Side-chain changes in a minibinder against a DUF2917 protein

The target is a DUF2917 domain-containing protein from Verrucomicrobiales, and the sequence used may be one domain of it. The site lies mainly on β-strands and adjoining loops, and mixes hydrophobic with charged side chains.

Target sequence: MQTILPNSVLTRFFTKDRSRPQIRRTELSSRGLLTETFSKGGGITCVRGSLWITRNGQPEDILLRAGDRLTCGRRSGFVIEALEDAVVEVVC

Starting binder, 90 residues: SPKYQSFAIPARKGDGYRLSDEAIRQIREQIKNAPESVRRAFQEVIEKRDASPENVRAVFKKHGLHANVLVLPEGEILNHGIRVELPPNQ

Co-folded model of the target and the binder:
Amino acid sequence: MQTILPNSVLTRFFTKDRSRPQIRRTELSSRGLLTETFSKGGGITCVRGSLWITRNGQPEDILLRAGDRLTCGRRSGFVIEALEDAVVEVVC
Amino acid sequence: SPKYQSFAIPARKGDGYRLSDEAIRQIREQIKNAPESVRRAFQEVIEKRDASPENVRAVFKKHGLHANVLVLPEGEILNHGIRVELPPNQ
């Protein structure tokens, strides 16, 4: 039998350690968009490509190139747009 | 959660934010299937031939839209980007 149902309940038990940052890596095609909110703060890293980032409540947008990162405090919201094929890493 | 659409405006060195005929043609192609309010806002930008961040934000606000503008140095992947928060589904 090859079918394995995901068990999100079990996963939640193992991810309750609040001292461990959660890291998500996302591939975006050119003009792909990602919205992120950081309740406890976090960071955004451009691993590959270039990102056009808008921080909610801030007038100036940010260009993040490969290798660049930014960090943010709690209650931060962002719109992240790939200007070319890109890889984004989000740490929460 | 809002939906967004971005549009690229080609800019030439030395032209500032003034739209060339070629930029206008490319804008018209990109907006052809955009919501009517977005098309109307771009039409006003085209009529003024002024893609400056200040003008774009003001024109879009007049049409009930929120737009972000990013201007990149010449020779980058996107010289002049306009990202619009789309109106709710209708």

All structures and outcomes here are computed, and none rests on an experimental measurement.

The binder engages the site with three strands. On the first, Y4 lies against target L33 and V79, and S6 hydrogen-bonds to target E81. On the second, N68, L70 and L72 meet target T54, W52, D61 and L63. The third contributes L78 and R83. Each mutant is built on and compared with the reference, the best design up to that point. All mutations are in the binder.

S6I is predicted to destabilize the complex severely, and the mutant cannot be placed reliably on the target. Isoleucine lacks the hydroxyl with which serine bonds to target E81, and probably crowds that carboxylate with a branched hydrocarbon.

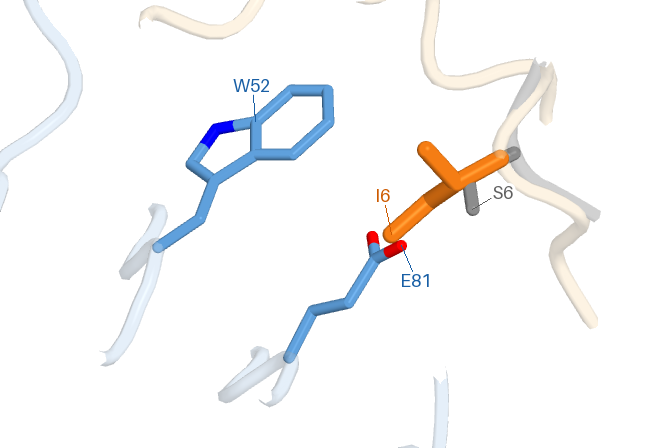
S6I laid onto the reference pose near target W52 and E81, with the old side chain gray, the new one orange and target residues blue. Here and below, any dashes link polar atoms that lie close in one sampled model; the text follows the consensus of the predictions, so the two can differ.

E76G is inferior by the score. The loop glutamate forms a salt bridge with target R65, whereas glycine makes no lasting contact. New contacts from binder N68 to target W52 and binder L70 to target L83 apparently do not compensate.

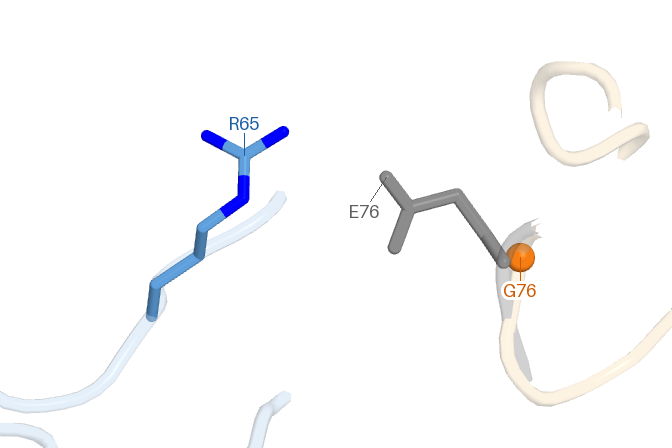
Position 76 in E76G, with target R65.

V69E/R83K is a much poorer predicted binder, with no dependable binding mode. Binder R83 rests on target W52 and V79, hydrogen-bonds to T54 and the W52 backbone, and pairs with E81. Lysine keeps the charge but lacks the flat, multi-donor guanidinium group. V69E also puts an acid near target D61, so either mutation could be responsible.

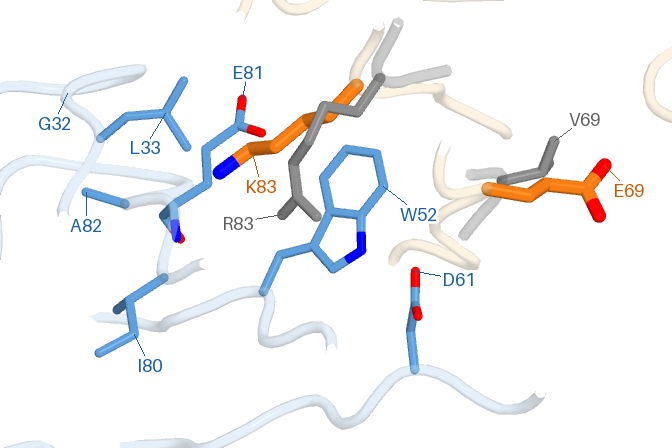
V69E/R83K laid onto the reference pose, with target residues including W52, D61 and E81.

With L70F/E76Q, the modelled interface deteriorates sharply and the docking becomes uncertain. Phenylalanine may be too bulky for the place that leucine fills against target W52 and D61, while neutral glutamine cannot keep the salt bridge to target R65.

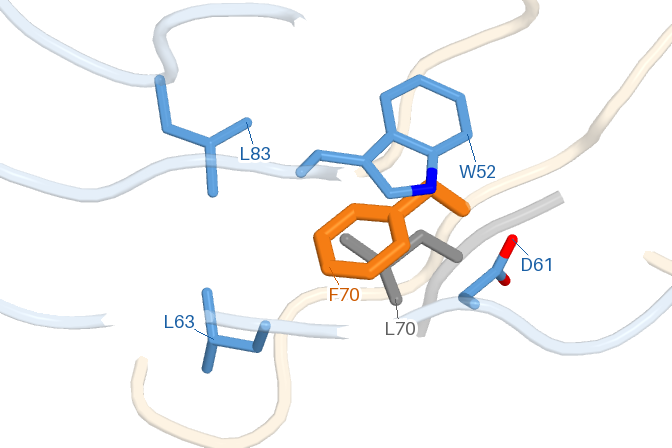
L70F among target W52, D61, L63 and L83.

N68V/L78I comes out far behind in the prediction, without a settled placement. Binder N68 contacts target T54, and binder L78 covers target W52 and L83. Both replacements branch close to the backbone and may fit these surfaces poorly, but their effects are not separated.

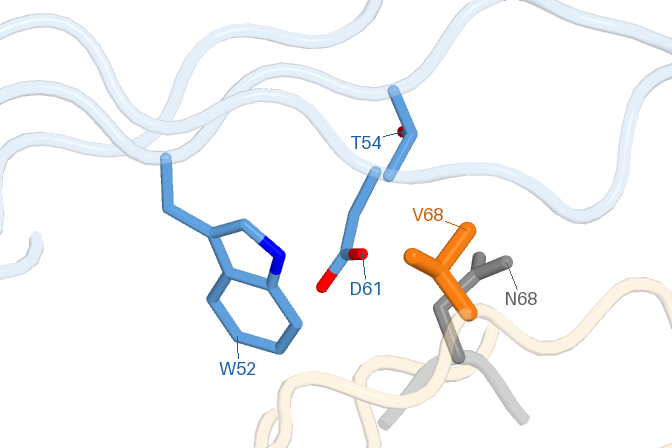
N68V beside target W52, T54 and D61.

F7I/G81R is a much better predicted binder and becomes the reference. Glycine on the third strand only grazes target W52, whereas arginine lies against target W52 and L83 and hydrogen-bonds to the L83 backbone. Binder Q30, on the first helix, also gains a hydrogen bond to target R31. Neither residue at position 7 holds a target contact, so arginine is the likelier contributor, although it is not tested alone.

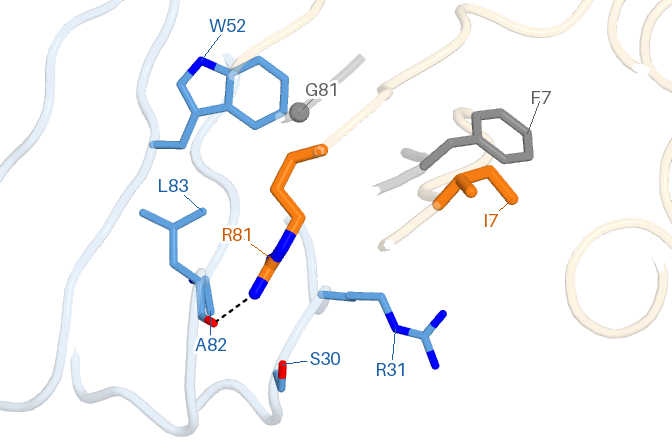
F7I/G81R with target S30, R31, W52, A82 and L83.

A8D/R81M is greatly inferior by the score and yields no trustworthy complex. Methionine could mimic the hydrocarbon stem of binder R81, but not its hydrogen bond to the target backbone. Aspartate replaces an alanine at the edge of target R31, and any charge attraction there fails to rescue the pair.

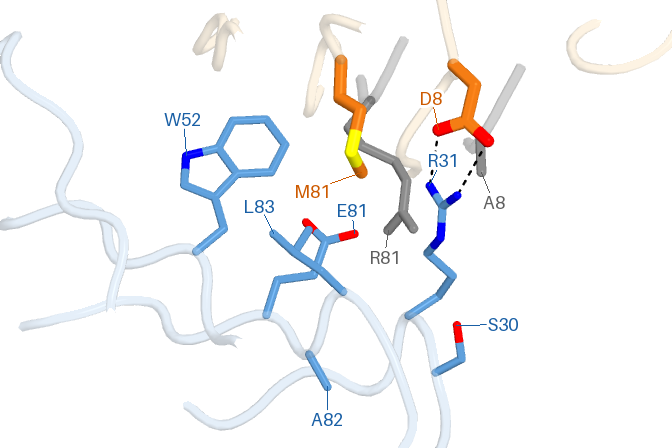
A8D/R81M with target residues including R31, W52, E81 and L83.

L70K comes out behind in the prediction. On the second strand, lysine still contacts target W52 and D61 and adds a salt bridge to D61, but loses leucine's contact with target L63. Hydrophobic fit therefore seems to be worth more here than a charge pair.

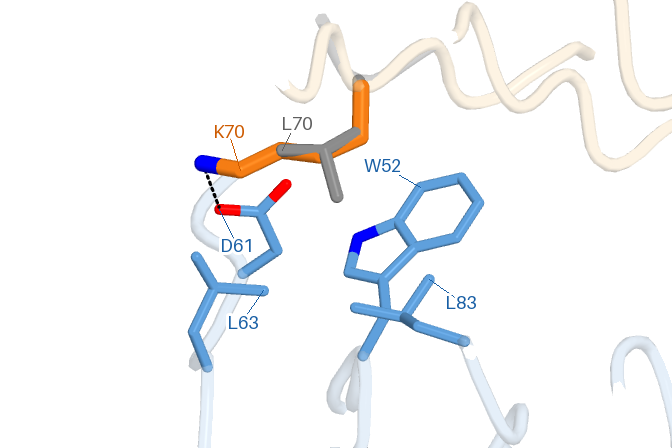
L70K and target W52, D61, L63 and L83.

K13E is superior by the score and is carried forward. Neither lysine nor glutamate in this loop keeps any contact with the target, so the contacts do not explain the gain.

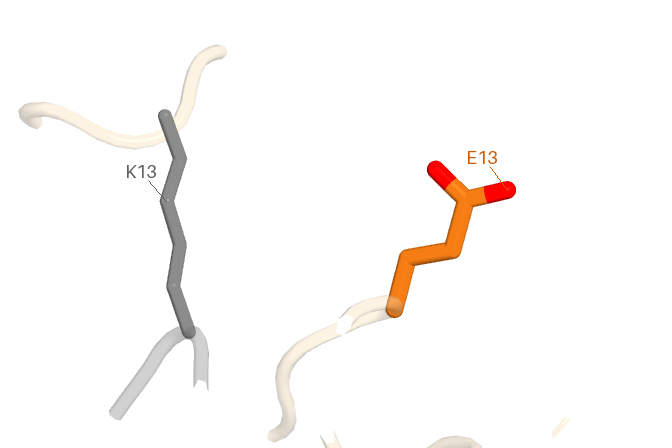
K13E with the earlier binder laid onto the new pose, where no target residue is close enough to be drawn.

R83D is predicted to destabilize the complex strongly, leaving the binder's position unresolved. The short aspartate is unlikely to reach across target W52 and V79 or bond to T54 as arginine does, and it brings a like charge toward target E81.

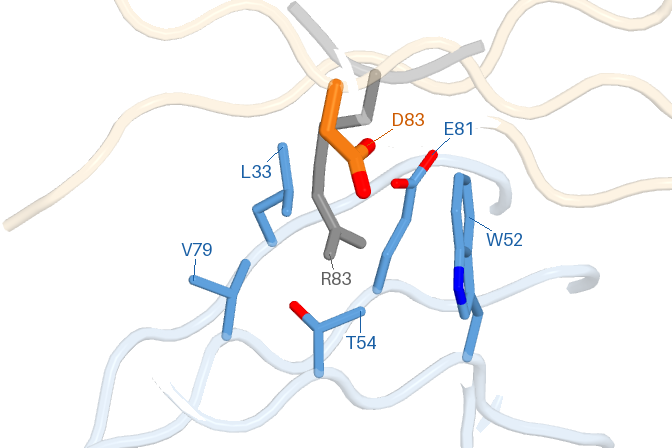
R83D laid onto the reference pose, with target L33, W52, T54, V79 and E81.

With N68R/L72Q, the modelled interface improves, and both mutations join the reference. Asparagine at this stage contacts only target W52. Arginine also reaches target T54 and P59 and hydrogen-bonds to the loop backbone at Q58 and P59, while glutamine keeps leucine's contact with target L63. Binder Y4 additionally meets target T35, and binder S6 gains a backbone hydrogen bond to target R31. The longer reach of arginine plausibly helps, but the mutations are not tested separately.

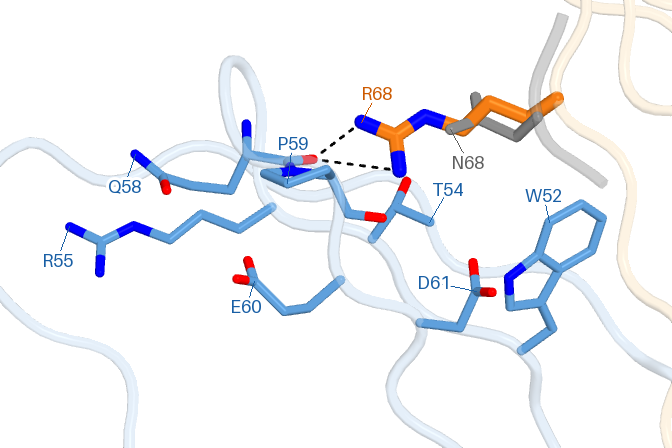
N68R with target residues including W52, T54, Q58 and P59.

L70W/R83F falls far behind in the prediction, with no credible docking. Binder L70 now fits among target W52, D61, L63 and L83, where an indole may be too large. Phenylalanine at 83 offers hydrophobic surface but none of arginine's polar bonds.

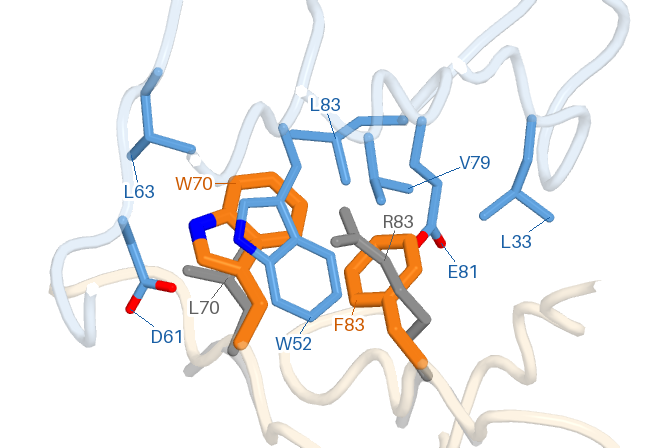
L70W/R83F laid onto the reference pose, with target residues including W52, L63, V79 and E81.

N79I/R83L is a far poorer predicted binder, and its placement is unreliable. Binder N79 only brushes target L83, while leucine at 83 cannot supply the bonds to target W52, T54 and E81. That loss is the more evident cause, though N79I may contribute.

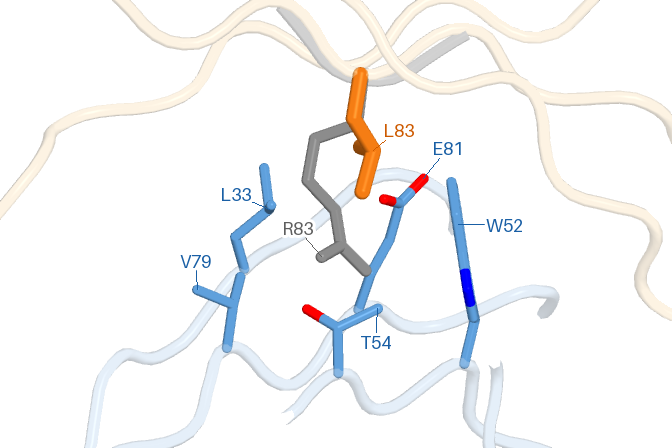
R83L laid onto the reference pose, with target L33, W52, T54, V79 and E81.

I7Q is greatly inferior by the score and gives no well-defined complex. Isoleucine makes only marginal contact with target R31, too little to explain the loss. A hydrophobic residue here may instead support the binder's first strand.

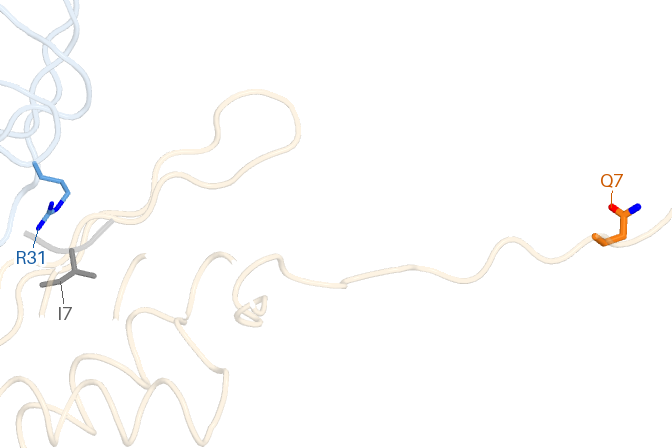
I7Q laid onto the reference pose near target R31.

Under V69D/L70R, the modelled interface deteriorates greatly. Arginine keeps target W52 and forms a salt bridge with D61, but gives up target L63 and L83, resembling the trade seen with lysine. Aspartate at 69 remains peripheral. Binder Y4, S6 and Q30 also lose contacts, suggesting a wider shift.

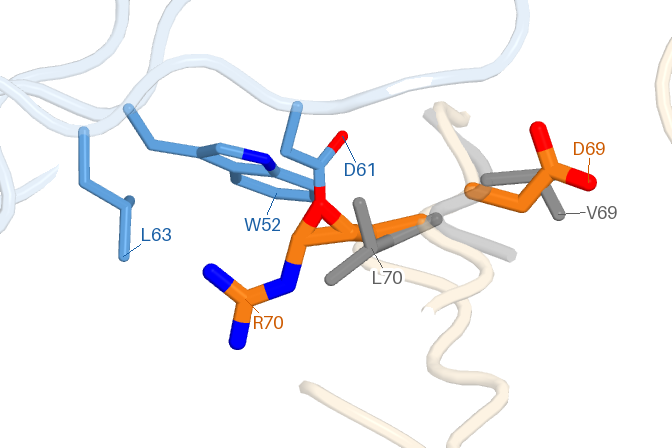
V69D/L70R with the earlier binder laid onto the new pose, beside target W52, D61 and L63.

Q30W/L70H is predicted to destabilize the complex substantially. Tryptophan loses glutamine's hydrogen bond to target R31 and scarcely reaches that residue, and binder S6 loses its hold on R31 too. Histidine retains target W52 and L63 but not D61 or L83. Both changes may matter.

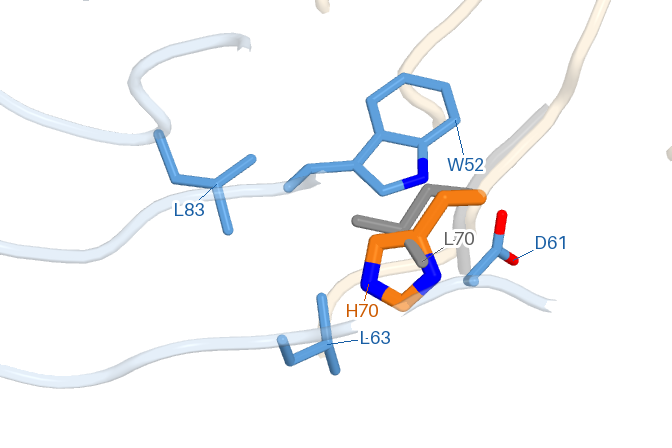
L70H with target W52, D61, L63 and L83.

L70N/R81Q comes out far behind in the prediction and has no dependable orientation. In the reference, binder R81 pairs with target E81 and hydrogen-bonds to target S30 and the backbone of A82 and L83. Shorter, neutral glutamine is unlikely to maintain this network, and asparagine at 70 removes hydrophobic surface as well.

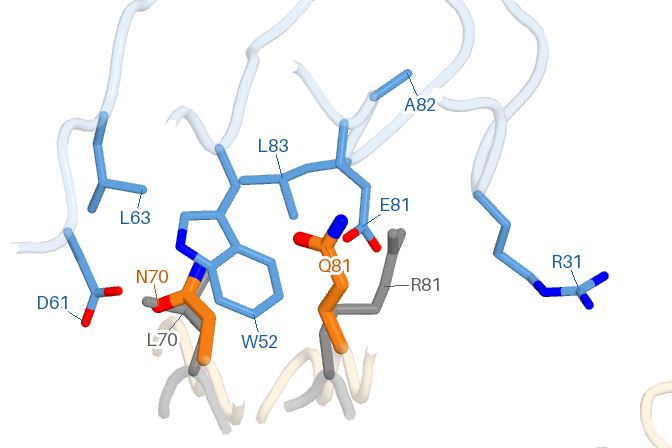
L70N/R81Q laid onto the reference pose, with target residues including W52, L63, E81 and L83.

R83N is a much poorer predicted binder that cannot be docked with confidence. Asparagine can donate hydrogen bonds, but has no charge for target E81 and is probably too short to span target L33, W52 and V79. Since it fares badly without being acidic, charge repulsion alone is unlikely to explain R83D.

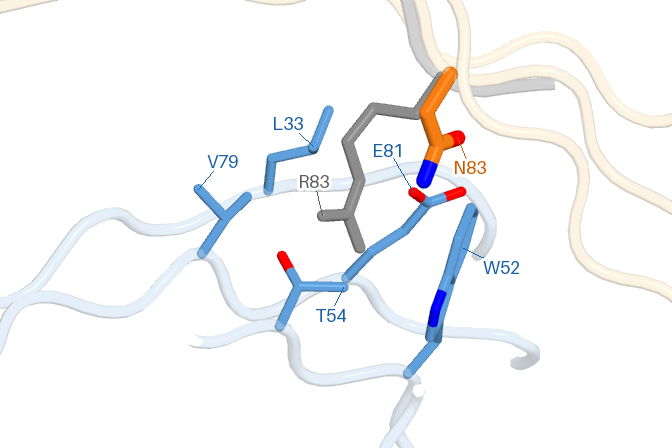
R83N laid onto the reference pose, with target L33, W52, T54, V79 and E81.

The best design overall is F7I/K13E/N68R/L72Q/G81R. It is far superior to the start by the score, and its interface is predicted with confidence.

Final binder: SPKYQSIAIPAREGDGYRLSDEAIRQIREQIKNAPESVRRAFQEVIEKRDASPENVRAVFKKHGLHARVLVQPEGEILNHRIRVELPPNQ

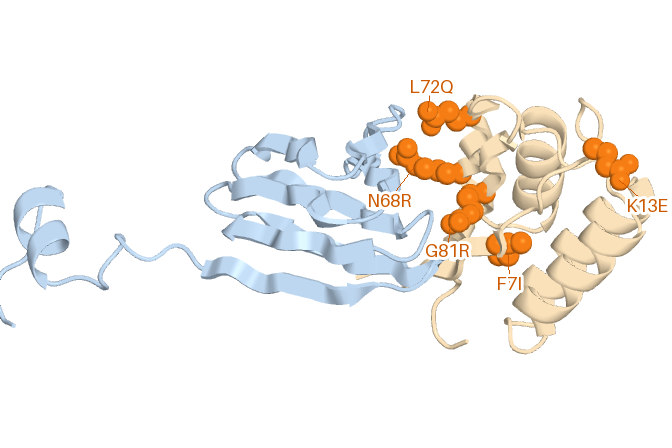
The final complex, with the target pale blue, the binder pale orange and side chains that differ from the start as orange spheres.

The predictions favor a binder that surrounds target W52 with long side chains able to cover it and make hydrogen bonds beyond it. Arginine at binder 83 has the firmest support, bonding to target T54, E81 and the W52 backbone, and every mutant that replaces it is a much poorer predicted binder. Arginines at binder 68 and 81 anchor target loop backbones at Q58 and P59 and at A82 and L83, although each enters with a second mutation. Binder 70 is best left as leucine, between target W52, L63 and L83. The charged, polar and aromatic alternatives all fare worse, though only lysine is tested alone.

Around this core, the modelled interface uses binder Y4 against target L33, T35 and V79, a small hydroxyl at 6 for target E81, and glutamines at 30 and 72 for target R31 and L63. The predictions also favor a hydrophobic residue at binder 7, glutamate over lysine at 13, and glutamate over glycine at 76. They disfavor shortening or neutralizing the interface arginines at 81 and 83, putting a bulky hydrophobe at 6, and trading the hydrophobic fit at 70 for a salt bridge to target D61.